The target is an HPt (histidine phosphotransfer) domain-containing protein from Stappiaceae, and the sequence used here may represent a single domain of it.

Target sequence: MTDALKTKTAQLVAAYERRLDKDKSELVSSLAAVRNGNATNGFEIVRYIAHRLVGSAHLFGCDDLDLPARTVEKMVDCGADTSLIIQAVNKLVEQIDQSLLAGLEQPDWLDPHAD

The binder is a nanobody (VHH) of 120 residues, numbered sequentially along the chain rather than by an antibody scheme.

Starting sequence: QLQLVESGGGLVQPGGSLRLSCAASGFFFEGSAMAWVRQPHGKGLEYIAQIRVDPSLKYYSDSVKGRFTISRDNAKNTLYLQMNSLKPEDTAMYYCAKSNRPRGPENLYKGQGTQVTVSS

Modelled complex:
């Protein structure tokens, strides 16, 4: 792997680490909004974040975010009980923490010699 | 071949300090989150500190927070652990670690370790 590709790889991993931290913080804040009577807005934000995580997590080896994120997205879309949505969001937040502690995989999709 | 070689352990009195080093090779160090774990004799592994690819992002367990500092030097492919205010409870084998998926302490790629003994 060239030095330029290594530098870009490290920058992408660092950026996704920061994105996961920000997503976690915004998920927690949105649950506070739900508890304060702003459930519609809080669930819209939660759904949007979950949708983005489904689309991006596999690029960094975080496939274990897929099921928790899809669960949140589906529960919001089908109008599930607020307590169930909060529980699903808390599980997603826990999984984000675990993914950060495990470390992200470096993207191999930048390496022209990777399958 | 991936290698992690720890050094800097030894015998120290309570209240003393040690600095551990870990020389890394065989993988892209700068693009990897790195950790220190420890294992007291006859006990399980304890995950004590992590530094992310963004080195401003650090995690510490409650048992070491405020006393230990993790850092990295990407130019030298080296991970460090500064251990201050050492206690007898810190006696353990210390390992430099890189996580592999799936997650868990049992899935860590770690070196041979360096012994730290805190005793009067």

The site on the target has two parts. One is a helical face running from Lys6 to Asp21, where the small hydrophobic residues Ala10, Val13 and Ala14 lie beside the charged Glu17 and Arg18. The other is the end of a later helix, from Gln98 to Ala102, and the following loop, which carries Glu105 and Gln106. All structures and mutational effects described here come from computational prediction, not measurement. Each design is made from, and compared with, the best sequence so far, called the parent.

The first design carries Y59T and is a far poorer predicted binder than the starting nanobody. In the parent, the ring of binder Tyr59 rests against target Leu101. Threonine is probably too short to cover that leucine, although the mutant cannot be placed on the target with confidence.

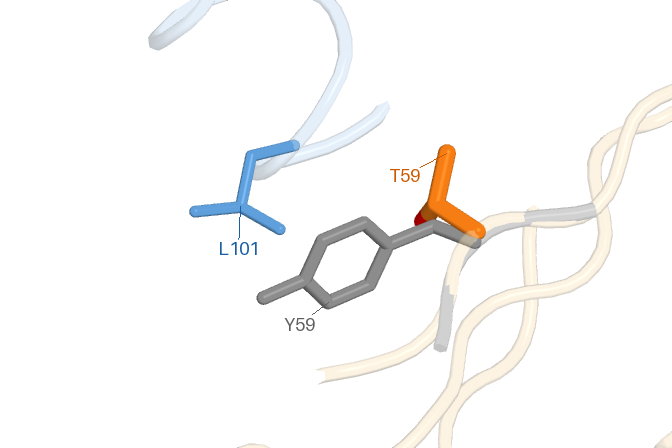
Y59T beside target Leu101, with the old side chain in gray, the new one in orange and the target in blue. Here and below, any dashes link polar atoms that lie close in one sampled model; some don't hold up in repeat predictions, and the text doesn't count them.

The combination F28Y/G31L/R101S is computed to be unfavorable. In the parent, binder Phe28 lies against target Lys6 and Ala10, and the backbone of Gly31 hydrogen-bonds to target Gln106. Binder Arg101 bonds to the target backbone at Gly61, Ser99 and Gly103, a reach that serine lacks. The mutant has no reliable pose, and the loss cannot be assigned to any one mutation.

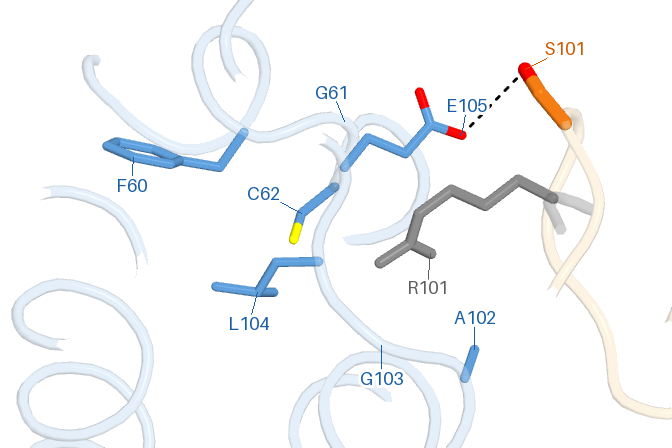
R101S among target residues including Gly61, Gly103 and Glu105.

R103P gives a better predicted binder and becomes the parent. Binder Arg103 forms a salt bridge with target Asp64 and hydrogen bonds with target Gln98 and Ser99, whereas proline keeps only the packing against target Ala102. The contacts therefore do not explain the gain. Proline restricts the backbone, and it may hold the nanobody's third binding loop, CDR3, in a suitable shape.

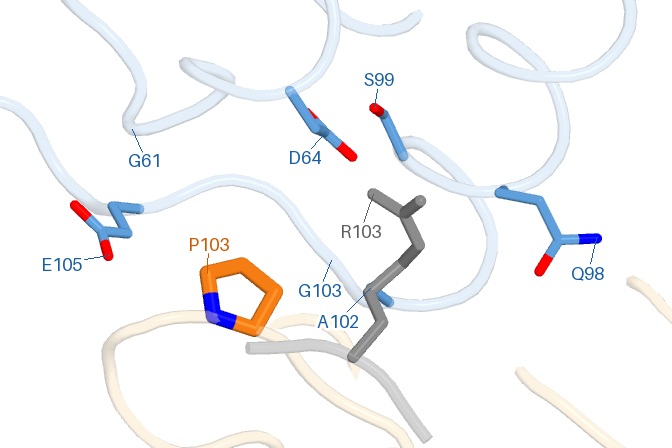
R103P with target Asp64, Gln98, Ser99 and Ala102.

On this new parent, D54S is computed to be unfavorable. Binder Ser54 preserves the contact with target Ala14 and the backbone hydrogen bond to target Glu17, but the salt bridge to target Arg18 becomes a hydrogen bond. A short, neutral side chain seems a weaker partner for this arginine.

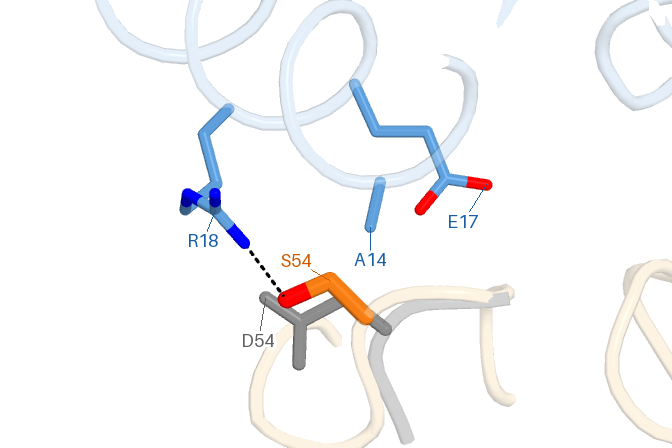
D54S with target Ala14, Glu17 and Arg18.

A poorer predicted binder results from F28T. In this parent, binder Phe28 spans target Lys6, Thr9, Ala10 and Gln106, touching both parts of the site. Threonine reaches only Lys6, which suggests that the broad nonpolar surface of the ring is useful here.

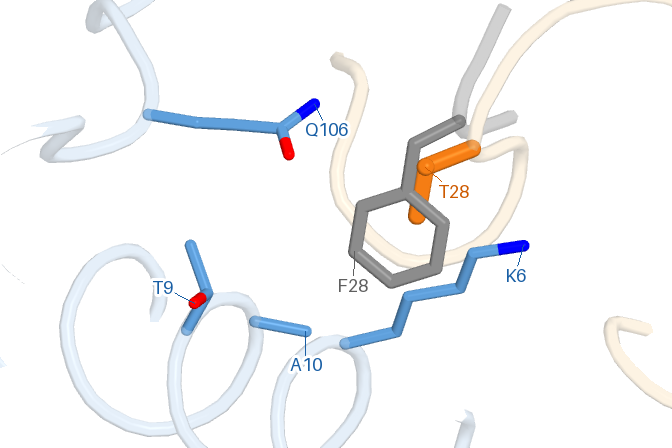
F28T with target Lys6, Thr9, Ala10 and Gln106.

E30V/R52H/S99L is computed to be unfavorable. Binder Val30 only grazes target Ala10, against which the glutamate packs. His52 stays against target Glu17 and Leu100, but trades the arginine's salt bridge with target Asp21 for a hydrogen bond to the Leu100 backbone. At binder position 99, packing replaces a hydrogen bond to the backbone of target Ala102. The unmutated binder Tyr47 also loses its hold on target Leu101, and any of these changes could contribute.

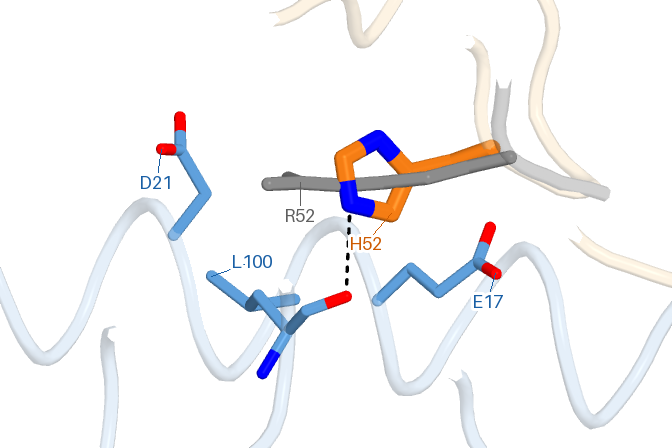
R52H with target Glu17, Asp21 and Leu100.

The design with S32Y/P102S/G104D is a better predicted binder, and all three mutations are carried forward. Their direct contacts are sparse: binder Tyr32, like the serine before it, brushes target Gln106, Ser102 lightly meets target Leu101 and Ala102, and Asp104 has no persistent partner. Nearby, however, binder Arg101 gains a backbone-to-backbone hydrogen bond with target Ala102 and Pro103 settles against target Leu101, while binder Glu30 loosens from target Ala10. The benefit may come from a reseated CDR3, though no single mutation can be credited.

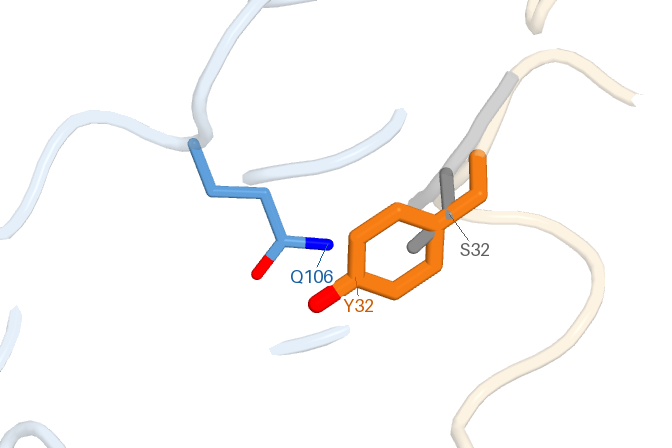
S32Y beside target Gln106.

Y32L/L57R/S99L is computed to be strongly unfavorable. In the parent, binder Leu57 lies against target Glu17 and Arg18, while binder Tyr32 and Ser99 make only marginal contacts. An arginine at position 57 would bring positive charge close to target Arg18, and a leucine at 99 might crowd CDR3. Without a dependable model of the complex, both remain conjectures.

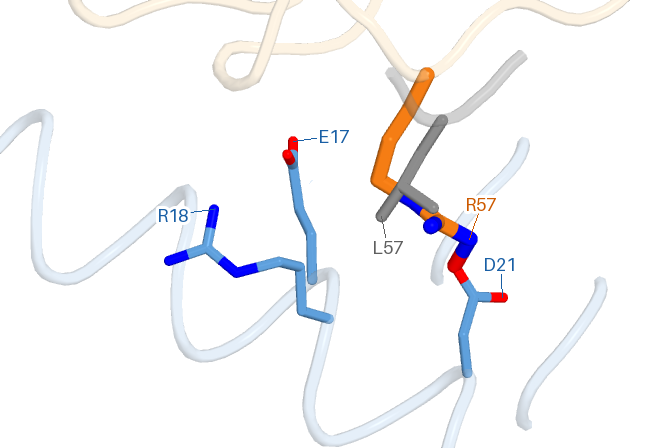
L57R with target Glu17, Arg18 and Asp21.

Made alone, F28Y yields a poorer predicted binder. Binder Tyr28 still meets target Lys6 and adds a hydrogen bond to its backbone, but gives up the phenylalanine's contact with target Ala10. Accommodating the hydroxyl may draw the ring off this nonpolar patch, at a cost that the new bond does not repay.

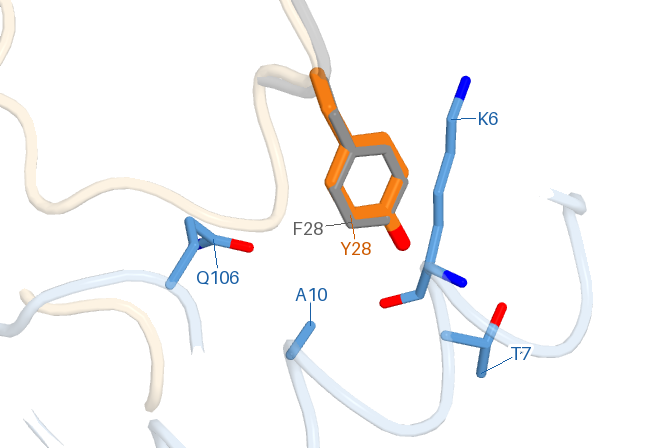
F28Y with target Lys6, Thr7, Ala10 and Gln106.

With G31D, the nanobody is a much poorer predicted binder. Binder Gly31 sits just within reach of target Ala10 and Gln106, and no trustworthy pose emerges for the aspartate. There may be too little room for a charged side chain, or the loop may need a backbone conformation that glycine adopts most easily.

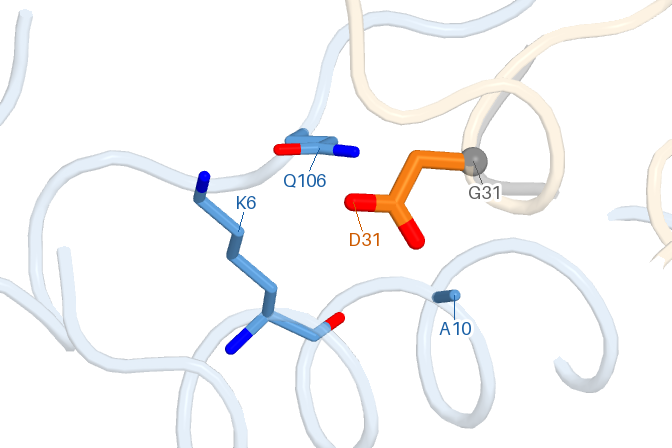
G31D, laid onto the parent's pose, with target Lys6, Ala10 and Gln106.

The mutations Q50W/R101H/S102I are together computed to be highly unfavorable. In the parent, binder Gln50 hydrogen-bonds to the backbone of target Leu100 and Leu101, Arg101 forms a salt bridge with target Glu105, and Ser102 touches the target only lightly. Tryptophan is unlikely to reproduce the amide's bonds at the helix end, and histidine is shorter than arginine and mostly uncharged. The mutant's placement is too uncertain to separate these effects from that of the isoleucine.

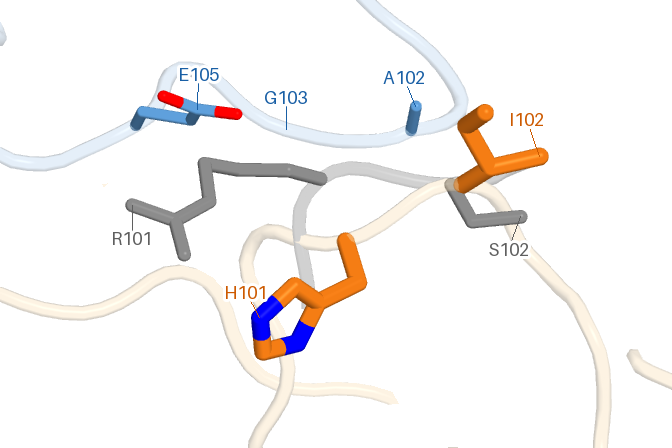
R101H and S102I with target Ala102, Gly103 and Glu105.

S99M makes a poorer predicted binder. Binder Met99 packs against target Ala102, which the serine only skims, but binder Pro103 loses its contacts with target Gln98 and Leu101. The larger side chain appears to push CDR3 off the helix end. That reading is consistent with both earlier designs containing S99L, although neither isolates that mutation.

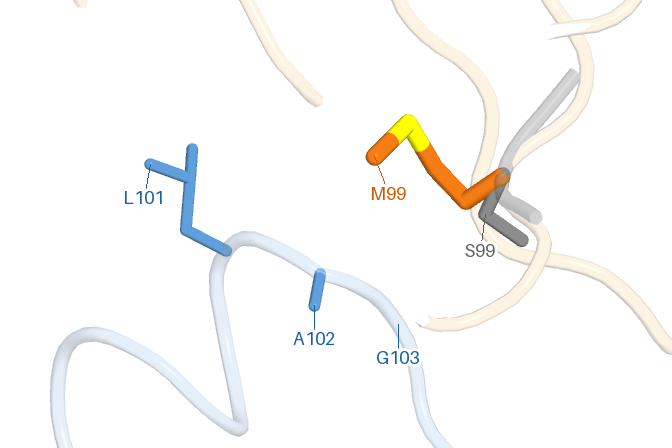
S99M with target Leu101, Ala102 and Gly103.

R101K is computed to be roughly neutral, and the parent is retained. Binder Lys101 keeps the backbone hydrogen bond with target Ala102, along with the packing and salt bridge to target Glu105. Elsewhere, binder Leu57 gains a contact with target Asp21. Either long, positively charged side chain seems to serve at position 101.

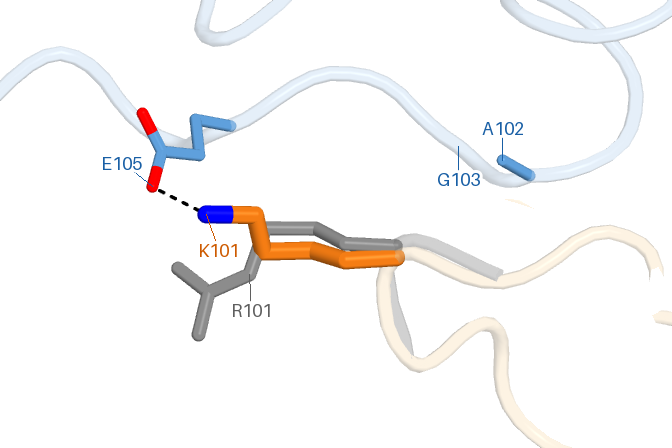
R101K with target Ala102, Gly103 and Glu105.

A far poorer predicted binder comes from E30D/V53I/S99M. In the parent, binder Val53 nestles among target Ala10, Val13, Ala14 and Glu17, whereas binder Glu30 and Ser99 are peripheral. Isoleucine's extra carbon could overfill this shallow seat. However, the mutant has no reliable pose and S99M is unfavorable by itself, so the role of V53I is unresolved.

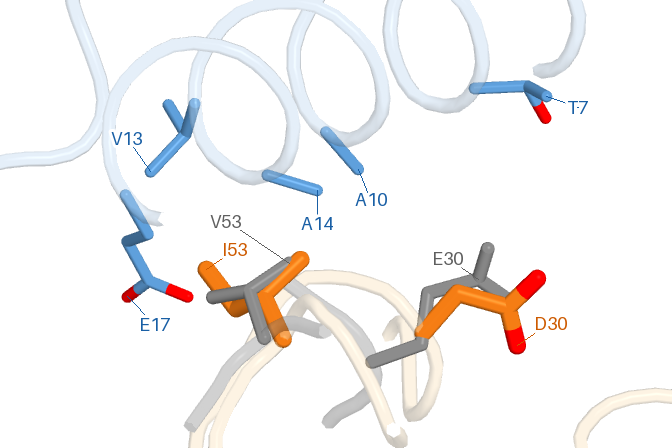
V53I and E30D with target Thr7, Ala10, Val13, Ala14 and Glu17.

N100Y leaves predicted binding about the same and is not kept. Binder Asn100 scarcely meets target Ala102, whereas Tyr100 forms a backbone-to-backbone hydrogen bond with it and lies against target Glu105. Binder Arg101 loses its own packing on that glutamate, so one contact may simply be exchanged for another.

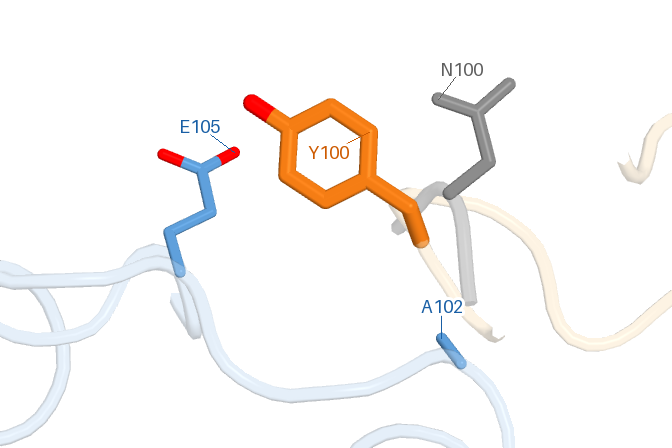
N100Y with target Ala102 and Glu105.

D54Q is computed to be favorable and is adopted. Like the aspartate in this parent, binder Gln54 rests against target Ala14 and Arg18 and bonds through its backbone to target Glu17. A hydrogen bond replaces the salt bridge to Arg18, and binder Leu57 gains contact with target Asp21. A negative charge is thus not required at position 54. Serine makes the same exchange and fares worse in an earlier parent, so glutamine's advantage may be the length to both pack against the arginine and bond to it.

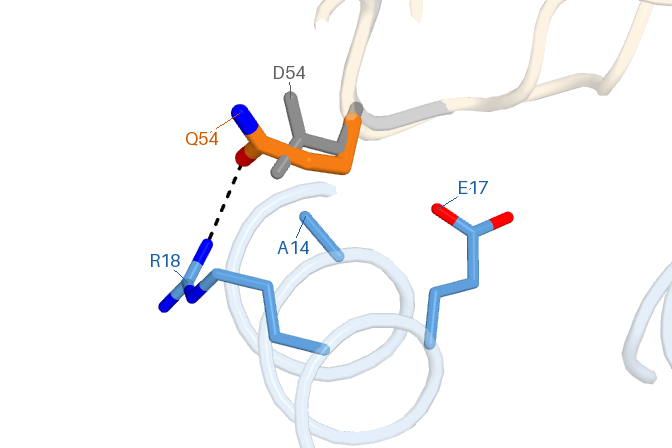
D54Q with target Ala14, Glu17 and Arg18.

The best design overall carries S32Y/D54Q/P102S/R103P/G104D. It is a far better predicted binder than the starting nanobody, and its interface is modelled with confidence.

Final sequence: QLQLVESGGGLVQPGGSLRLSCAASGFFFEGYAMAWVRQPHGKGLEYIAQIRVQPSLKYYSDSVKGRFTISRDNAKNTLYLQMNSLKPEDTAMYYCAKSNRSPDPENLYKGQGTQVTVSS

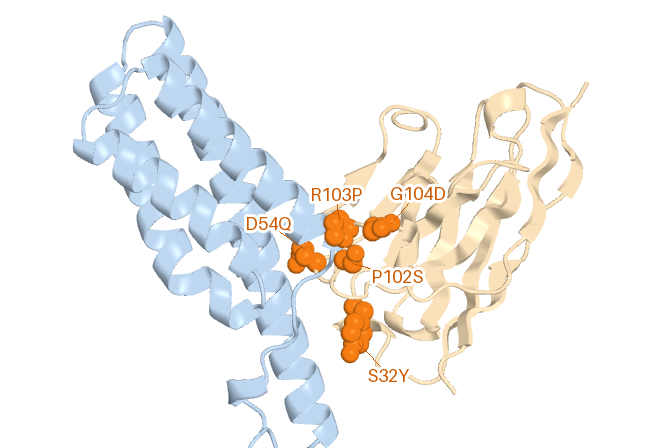
The whole final complex, with the target in pale blue, the binder in pale orange and the side chains that differ from the start as orange spheres.

On the target's first helix, the predictions favor closely fitted nonpolar side chains from the binder: Phe28 against target Lys6, Val53 among target Ala10, Val13 and Ala14, and Leu57 across target Glu17, Arg18 and Asp21. At binder position 54, glutamine is preferred to aspartate, and aspartate to serine. Binder Arg52 links the two parts of the site by touching target Glu17 and Leu100. At the later helix end, the modelled interface surrounds target Leu101 with binder Tyr47, Gln50 and Tyr59, which provide packing surfaces and, in the first two cases, hydrogen bonds to the target backbone. In CDR3, the predictions favor arginine or lysine at 101, near target Glu105, and proline at 103, with binder Tyr32, Ser102 and Asp104 supported only as a group.

The predictions argue against replacing binder Tyr59 or Phe28 with threonine, adding a hydroxyl to Phe28, putting aspartate in place of Gly31, or making binder Ser99 bulky. Against this target, they favor a binder that keeps its packing on both parts of the site over one that gains a local contact at the expense of that packing.